A leucine on one of the target's helices lies at the heart of this site, with several binder side chains gathered around it and a β-strand nearby. The target is an Asp23/Gls24 family envelope stress response protein from Caldisericota, or possibly one domain of it, and the binder is an 89-residue minibinder.

Target sequence: MAKIIITENAIKKIAAYSTIECYGVVGLAPKTFYDKILRTLKVEEYEAGVDVDIKSNDNVKITLYVIIQGGTNVLEIANTIISQVSYKVKQLTKIKNVDVDVIIKGIKGEE

Starting binder: MIISEEEFKAKLLEALKKRLAEVDEDPDGELILDYVVPKLDLNKFPFPGFYIVVRRTPDGLLLRIGTDPFDSVEEEKAAIQAAIDALEQ

Computed backbone of the complex, before any changes:
Amino acid sequence: MAKIIITENAIKKIAAYSTIECYGVVGLAPKTFYDKILRTLKVEEYEAGVDVDIKSNDNVKITLYVIIQGGTNVLEIANTIISQVSYKVKQLTKIKNVDVDVIIKGIKGEE
Amino acid sequence: MIISEEEFKAKLLEALKKRLAEVDEDPDGELILDYVVPKLDLNKFPFPGFYIVVRRTPDGLLLRIGTDPFDSVEEEKAAIQAAIDALEQ
């Protein structure tokens, strides 16, 4: 019997990399800010910007904490993140229902 | 509930002013607003100490504005006042 075991960390990695590849995403952000200072996570910290709630074998909730590039259509970028992350997680894990929340922690100003 | 950008800004401003008036008497209270908006310019959001959740629903994109925990009543009041000032600009 072949069985694929999907871990929380695998889902976090898929979601994190899918998010940072989206147009207009500056990066992932910490869930909480120590000094209320806007910052992006380094690649080794990405899992701190993703929450995964595995509700069942076919149902997962993903929350992404992001910083978006200013001067863009921020709402449409968030909508695109939802689509891309949902698609990639479904594609690679075969989970049927993937719910994605995007939390915008900051918008990086345009210079 | 589906509202316009102007209605959303008005509701947010109303909620901020209400929370500001209540913080001293209810320091454990929370500001949370949920609305479905077809379009909103988010370049002014989020404010320091606030976050915006975007979730897709059958009716459109749901926006929730909420707060991170504040270290004090004084910090929360300052953050709320700054958000009010930004919205009225």

That leucine is target L75. Beside it, the binder's second strand pairs with the target's strand, through backbone hydrogen bonds from binder I52 and V54 to target I104 and V102. All structures here are predictions, and every outcome is computed from them, with nothing measured. Each variant is made from and compared with the baseline, the best binder so far.

## I52F/R56L

On the binder's second strand, I52 pairs with target I104, while R56 hydrogen-bonds to target N79 and S83 and rests against I82. What does I52F/R56L do?

The variant ranks lower. F52 keeps the backbone pairing, and L56 still meets target I82 but cannot make arginine's hydrogen bonds. Their loss is the likely cost, though the phenylalanine may contribute.

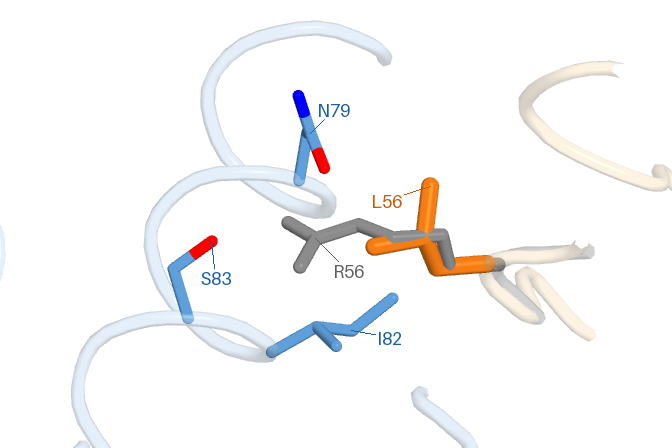
R56L near target N79, I82 and S83, with the old side chain gray, the new one orange and target residues blue. Dashes in these pictures mark polar contacts in a single prediction; the text goes by what most predictions agree on, which may be fewer bonds.

## R56Y

How does R56Y fare alone, with tyrosine facing arginine's partners, target N79, I82 and S83?

It is strongly disfavored by the calculation, and no reliable binding pose emerges. A rigid ring probably cannot place its hydroxyl where the flexible arginine places its hydrogen-bond donors.

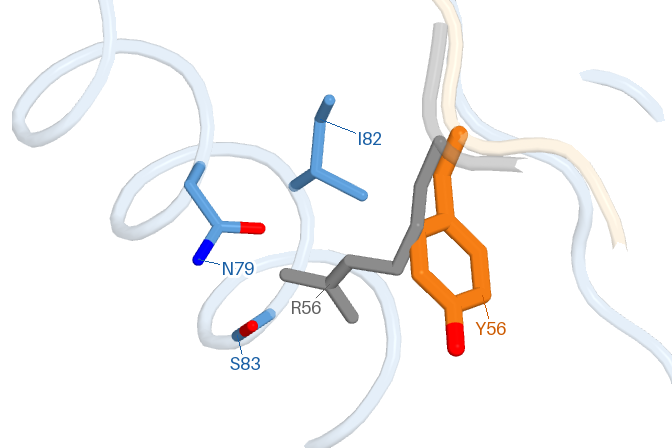
R56Y beside target N79, I82 and S83.

## L42P

Binder L42 sits in a loop against target V74 and L75. What follows from L42P?

The design ranks lower. Proline retains target V74 but loses L75, suggesting that it is too short to cover this hydrophobic patch.

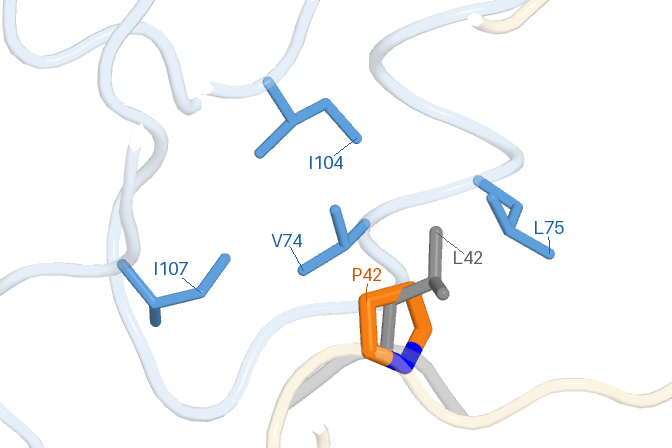
L42P with target V74, L75, I104 and I107.

## P46F/L61Y

Binder loop residue P46 has no steady target contact, and L61, on the third strand, touches target L75 and N79. What happens with P46F/L61Y?

The pair ranks higher and becomes the baseline. F46 reaches target V74, I104 and I107, while Y61 keeps leucine's partners. Newly buried hydrophobic surface is a plausible reason, although this variant does not separate the edits.

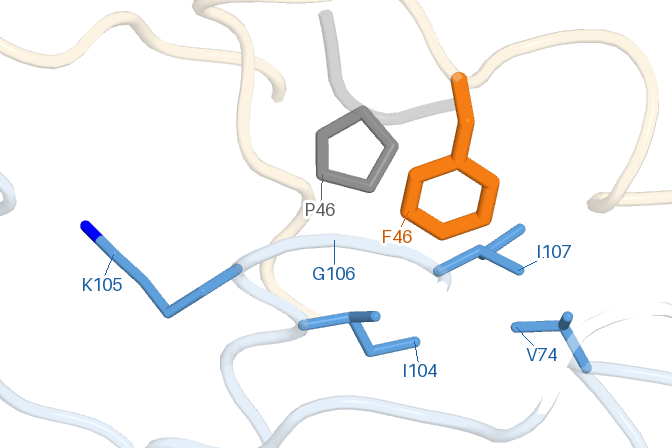
P46F with target V74 and the stretch from I104 to I107.

## L42P/D68P

In the binder's loops, L42 now touches target L75, while D68 lies against target K36 and forms a salt bridge with K105. How does L42P/D68P compare?

It ranks far lower, with no dependable model of the complex. Proline removes the charge at one position and shortens the side chain at the other, and it may distort either loop.

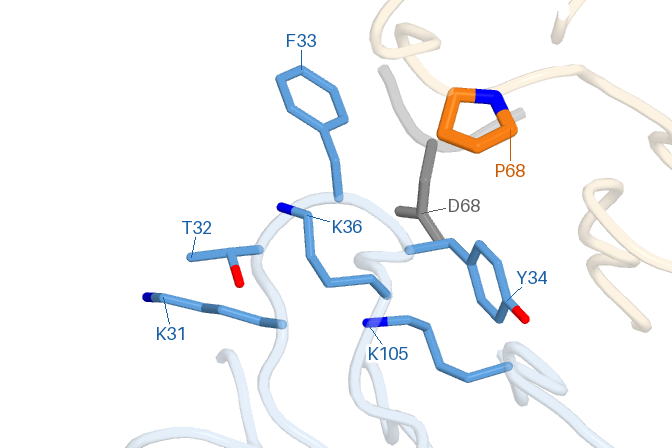
D68P among target K31, F33, K36 and K105.

## K39P

Binder K39 is a loop residue without a regular partner on the target. Does K39P make a difference?

The ranking is essentially unchanged, and the baseline keeps lysine. P39 grazes target L75, and small contacts come and go elsewhere. The position seems peripheral enough to accept proline.

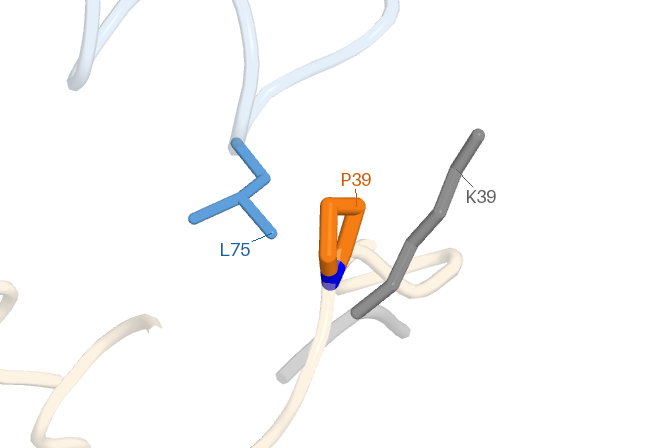
K39P near target L75.

## L40E/R56Y

Binder loop residue L40 only brushes target L75, whereas R56 engages target N79, I82 and S83. What is the effect of L40E/R56Y?

The calculation strongly disfavors it and cannot place the binder with confidence. R56Y did the same alone on an earlier baseline, so it may suffice to explain this, leaving the glutamate's effect unknown.

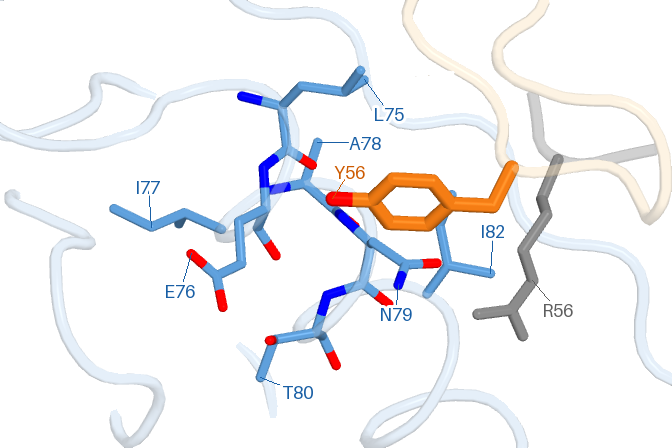
R56Y, with the variant laid onto the earlier design's pose, near target L75, A78, N79 and I82.

## P38K

Binder P38, also in a loop, makes no lasting contact with the target. Where does P38K rank?

It ranks higher and is carried forward. Lysine finds no steady partner either, though binder L42 regains target V74 and binder N43 shifts a hydrogen bond from the backbone of target V74 to G71. Removing proline may let the loop settle differently, but the contacts offer no clear explanation.

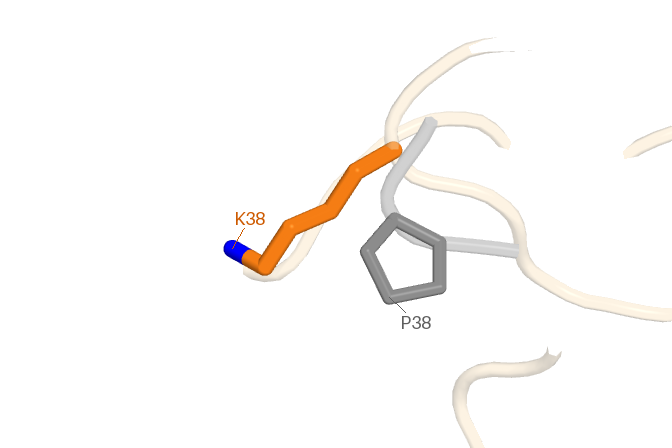
P38K, with no target residue close enough to draw.

## N43H

From its loop, binder N43 hydrogen-bonds to the backbone of target G71 and T72. What comes of N43H?

This edit is disfavored. Histidine gives up those bonds and lies against target E111 instead. Asparagine's compact amide probably fits the target loop's backbone better than a ring does.

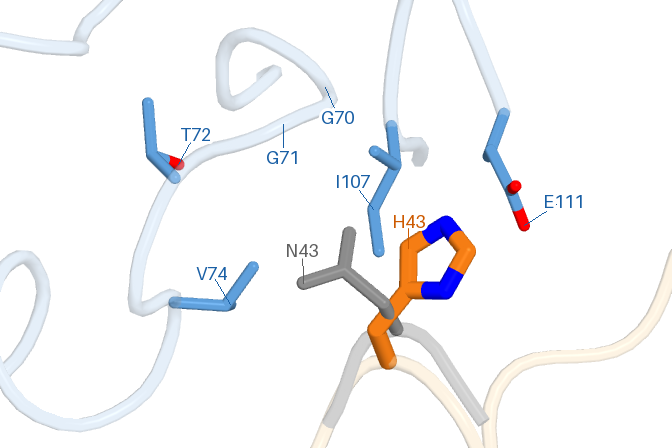
N43H with target G71, T72 and E111.

## V37N/R56N

V37, on the binder's first strand, skims target L75, and R56 bonds to target N79 and S83 while touching I82. How does V37N/R56N do?

It ranks below the baseline. N37 remains marginal, and N56 bonds to target N79 but loses S83 and I82. Polarity without length seems insufficient at position 56, though either edit could contribute.

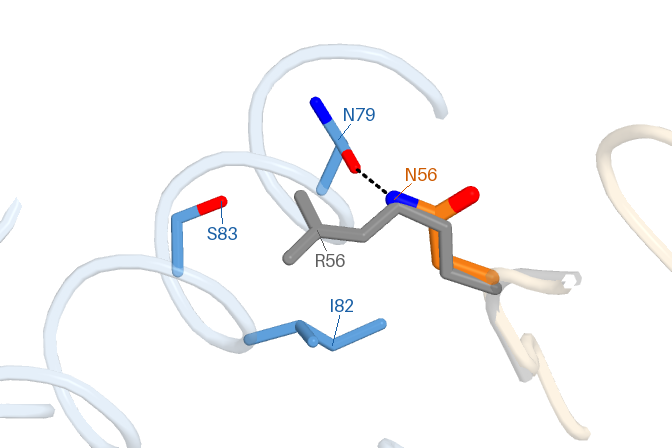
R56N facing target N79, I82 and S83.

## Y51W/L63Y

Y51, on the binder's second strand, rests on target I103, and L63, on the third, has slight contact with target L75. What does Y51W/L63Y bring?

The calculation disfavors the pair. W51 adds target K105 and Y63 sits more firmly on target L75, but binder N43, F46 and V54 each lose contact with a partner. The larger rings may nudge the rest of the interface out of place.

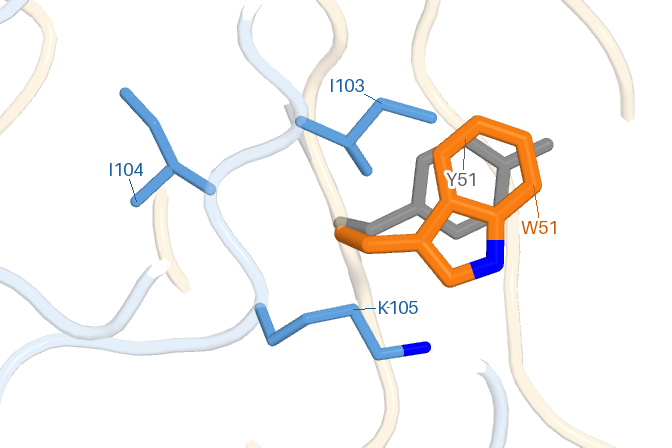
Y51W alongside target I103, I104 and K105.

## K39R

Binder K39 now just reaches target L75 from its loop. What about K39R?

The variant comes out about level, so the baseline stands. Arginine keeps the charge and the same glancing contact, as might be expected at the rim of an interface.

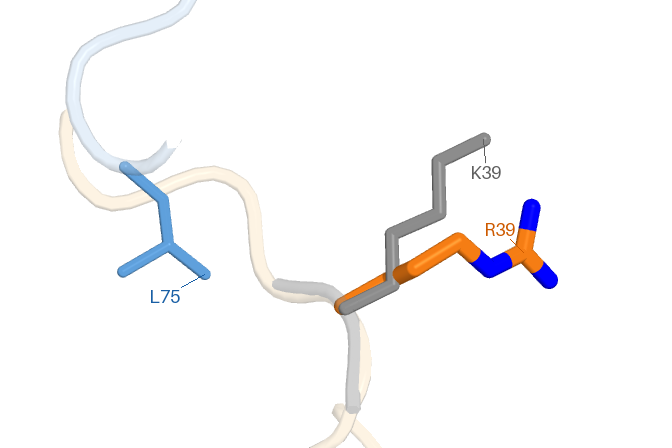
K39R near target L75.

## L42G

Binder L42 covers target V74 and L75 in this baseline. How does the design respond to L42G?

It ranks far lower. Glycine only grazes target V74 and I107, and neighboring binder N43 loses its bond to target T72. Removing the side chain probably both uncovers the hydrophobic patch and loosens the loop.

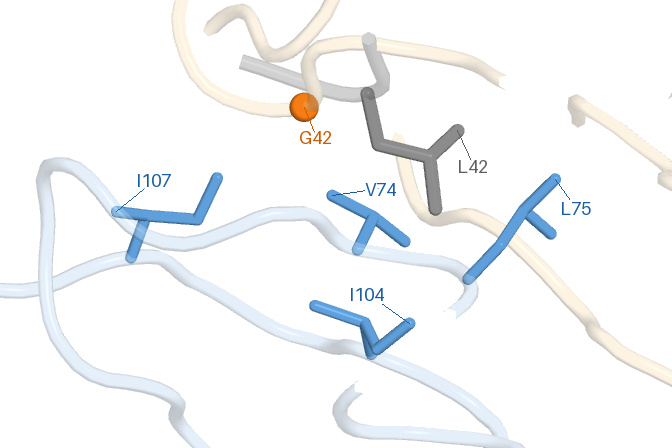
L42G with target V74, L75, I104 and I107.

## V53L

V53, on the binder's second strand, lies across target D101 and I103. What does V53L change?

It is favored by the calculation and joins the baseline. Leucine touches the same residues, so the contacts alone do not explain the gain. Its extra length may fill the space between them more snugly.

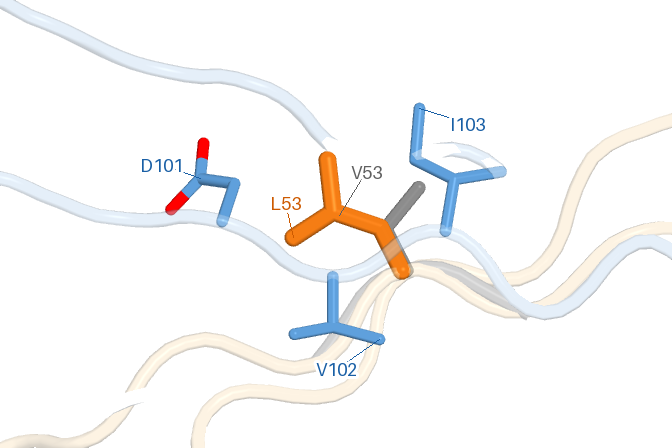
V53L over target D101, V102 and I103.

## V54F

Next along that strand, binder V54 pairs with the backbone of target V102 and touches L75 and A78. How does V54F fare?

It ranks lower. Phenylalanine keeps those interactions and adds side-chain contact with target N79, I82 and V102, while binder L53 loses target D101. The ring may crowd the space between the target's helix and strand, so touching more need not mean fitting better.

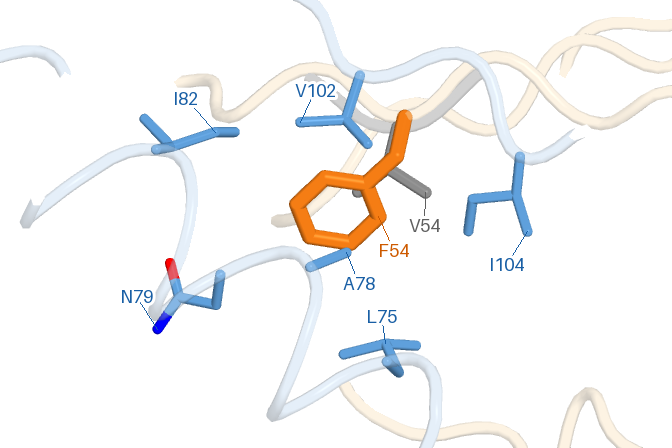
V54F among target L75, A78, N79, I82 and V102.

## F46P

Binder F46 lies along target I104, K105, G106 and I107. What happens when F46P restores the loop's original residue?

The reversal is strongly disfavored. Proline holds only target I104 and I107, and binder L42 comes away from target V74 and L75. Since binder Y61 is still present, this isolates the value of F46, which probably both covers the target and positions its own loop.

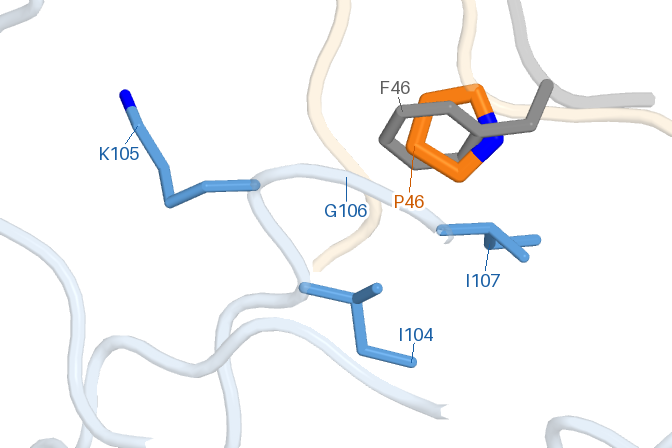
F46P beside target I104, K105, G106 and I107.

## L40K/R56S

Binder L40 has only a light touch on target L75, while R56 spans target N79, I82 and S83. Where does L40K/R56S land?

It ranks far below the baseline. K40 brushes target N73 and L75, and S56 scarcely reaches target I82, with the hydrogen bonds gone. That loss fits the other results at position 56, although the lysine may share the cost.

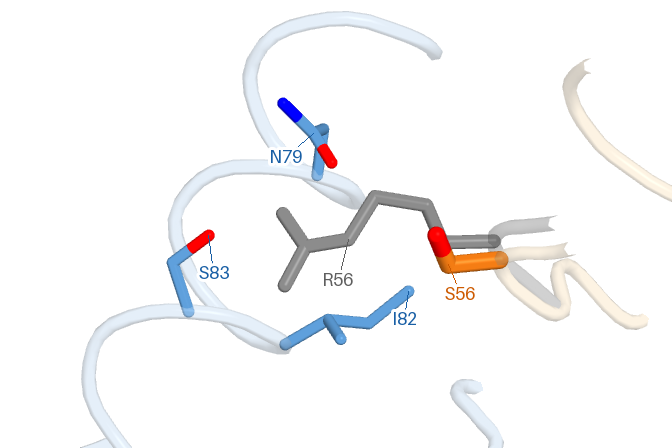
R56S opposite target N79, I82 and S83.

## K39I/I52L

Binder K39 skims target L75, and I52 pairs with target I104 through its backbone. What results from K39I/I52L?

The calculation strongly disfavors it. I39 has no steady contact and L52 keeps the pairing, but binder N43 loses target G71 and binder V54 loses target L75. These shifts hardly explain so large a drop. Position 39 has tolerated other edits, so one possibility is that β-branched isoleucine supports the strand better at 52, but neither edit is isolated.

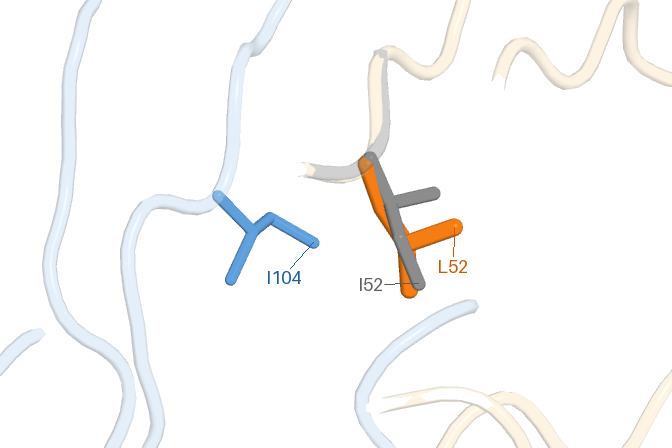
I52L next to target I104.

## L42F

With binder L42 resting on target V74 and L75, what does the aromatic edit L42F do?

It ranks lower. Phenylalanine keeps these partners and also reaches target I104, so lost contact is not the explanation. Taken with proline and glycine, the result suggests that leucine's size and shape suit this patch.

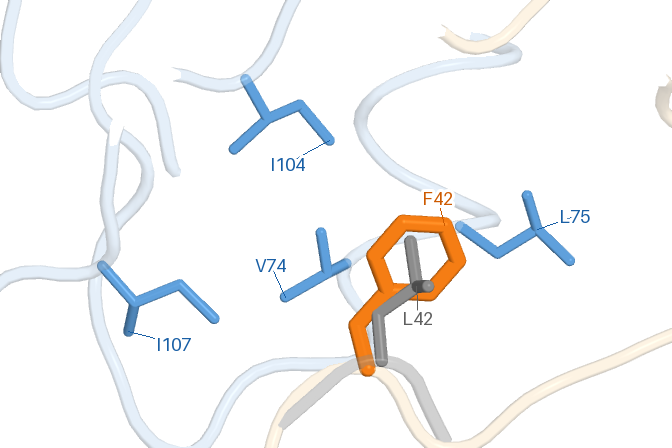
L42F with target V74, L75, I104 and I107.

## The resulting design

The best design overall carries P38K/P46F/V53L/L61Y. It ranks far higher than the starting binder, and its interface is predicted with confidence.

Final binder: MIISEEEFKAKLLEALKKRLAEVDEDPDGELILDYVVKKLDLNKFFFPGFYILVRRTPDGYLLRIGTDPFDSVEEEKAAIQAAIDALEQ

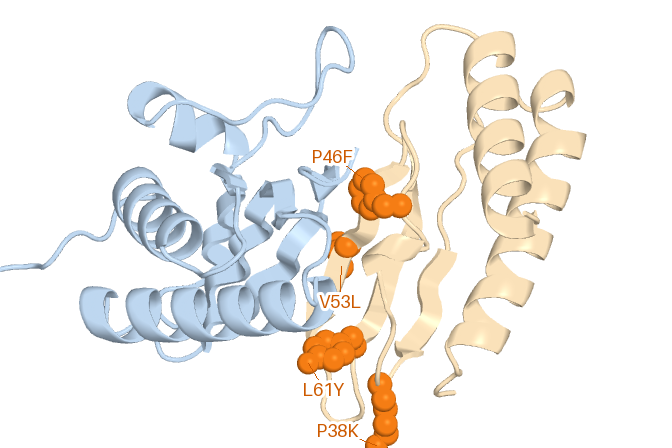
The final complex, with the target pale blue, the binder pale orange and side chains that differ from the start shown as orange spheres.

## What does this target want from a binder?

The predictions favor a binder strand paired with target V102 and I104, flanked by well-fitted hydrophobic side chains. On that strand, they prefer leucine to valine at 53, and valine to phenylalanine at 54. In the preceding loop, they favor leucine at 42 over target V74 and L75, and phenylalanine at 46 along target I104 to I107.

Among polar residues, the calculation favors asparagine at binder position 43 for the backbone of target G71 and T72, and a long arginine at 56 for target N79 and S83. The modelled interface also keeps salt bridges from binder R55 to target D101 and from binder D68 to target K105, though neither is tested alone. At the binder's periphery, lysine is preferred to proline at 38, while 39 accepts proline or arginine.

The predictions argue against shrinking binder positions 42 or 46, replacing R56, or putting rings at 42, 43 or 54. Edits at binder I52 and larger side chains at 51 and 63 also call for caution, though that evidence comes only from paired edits.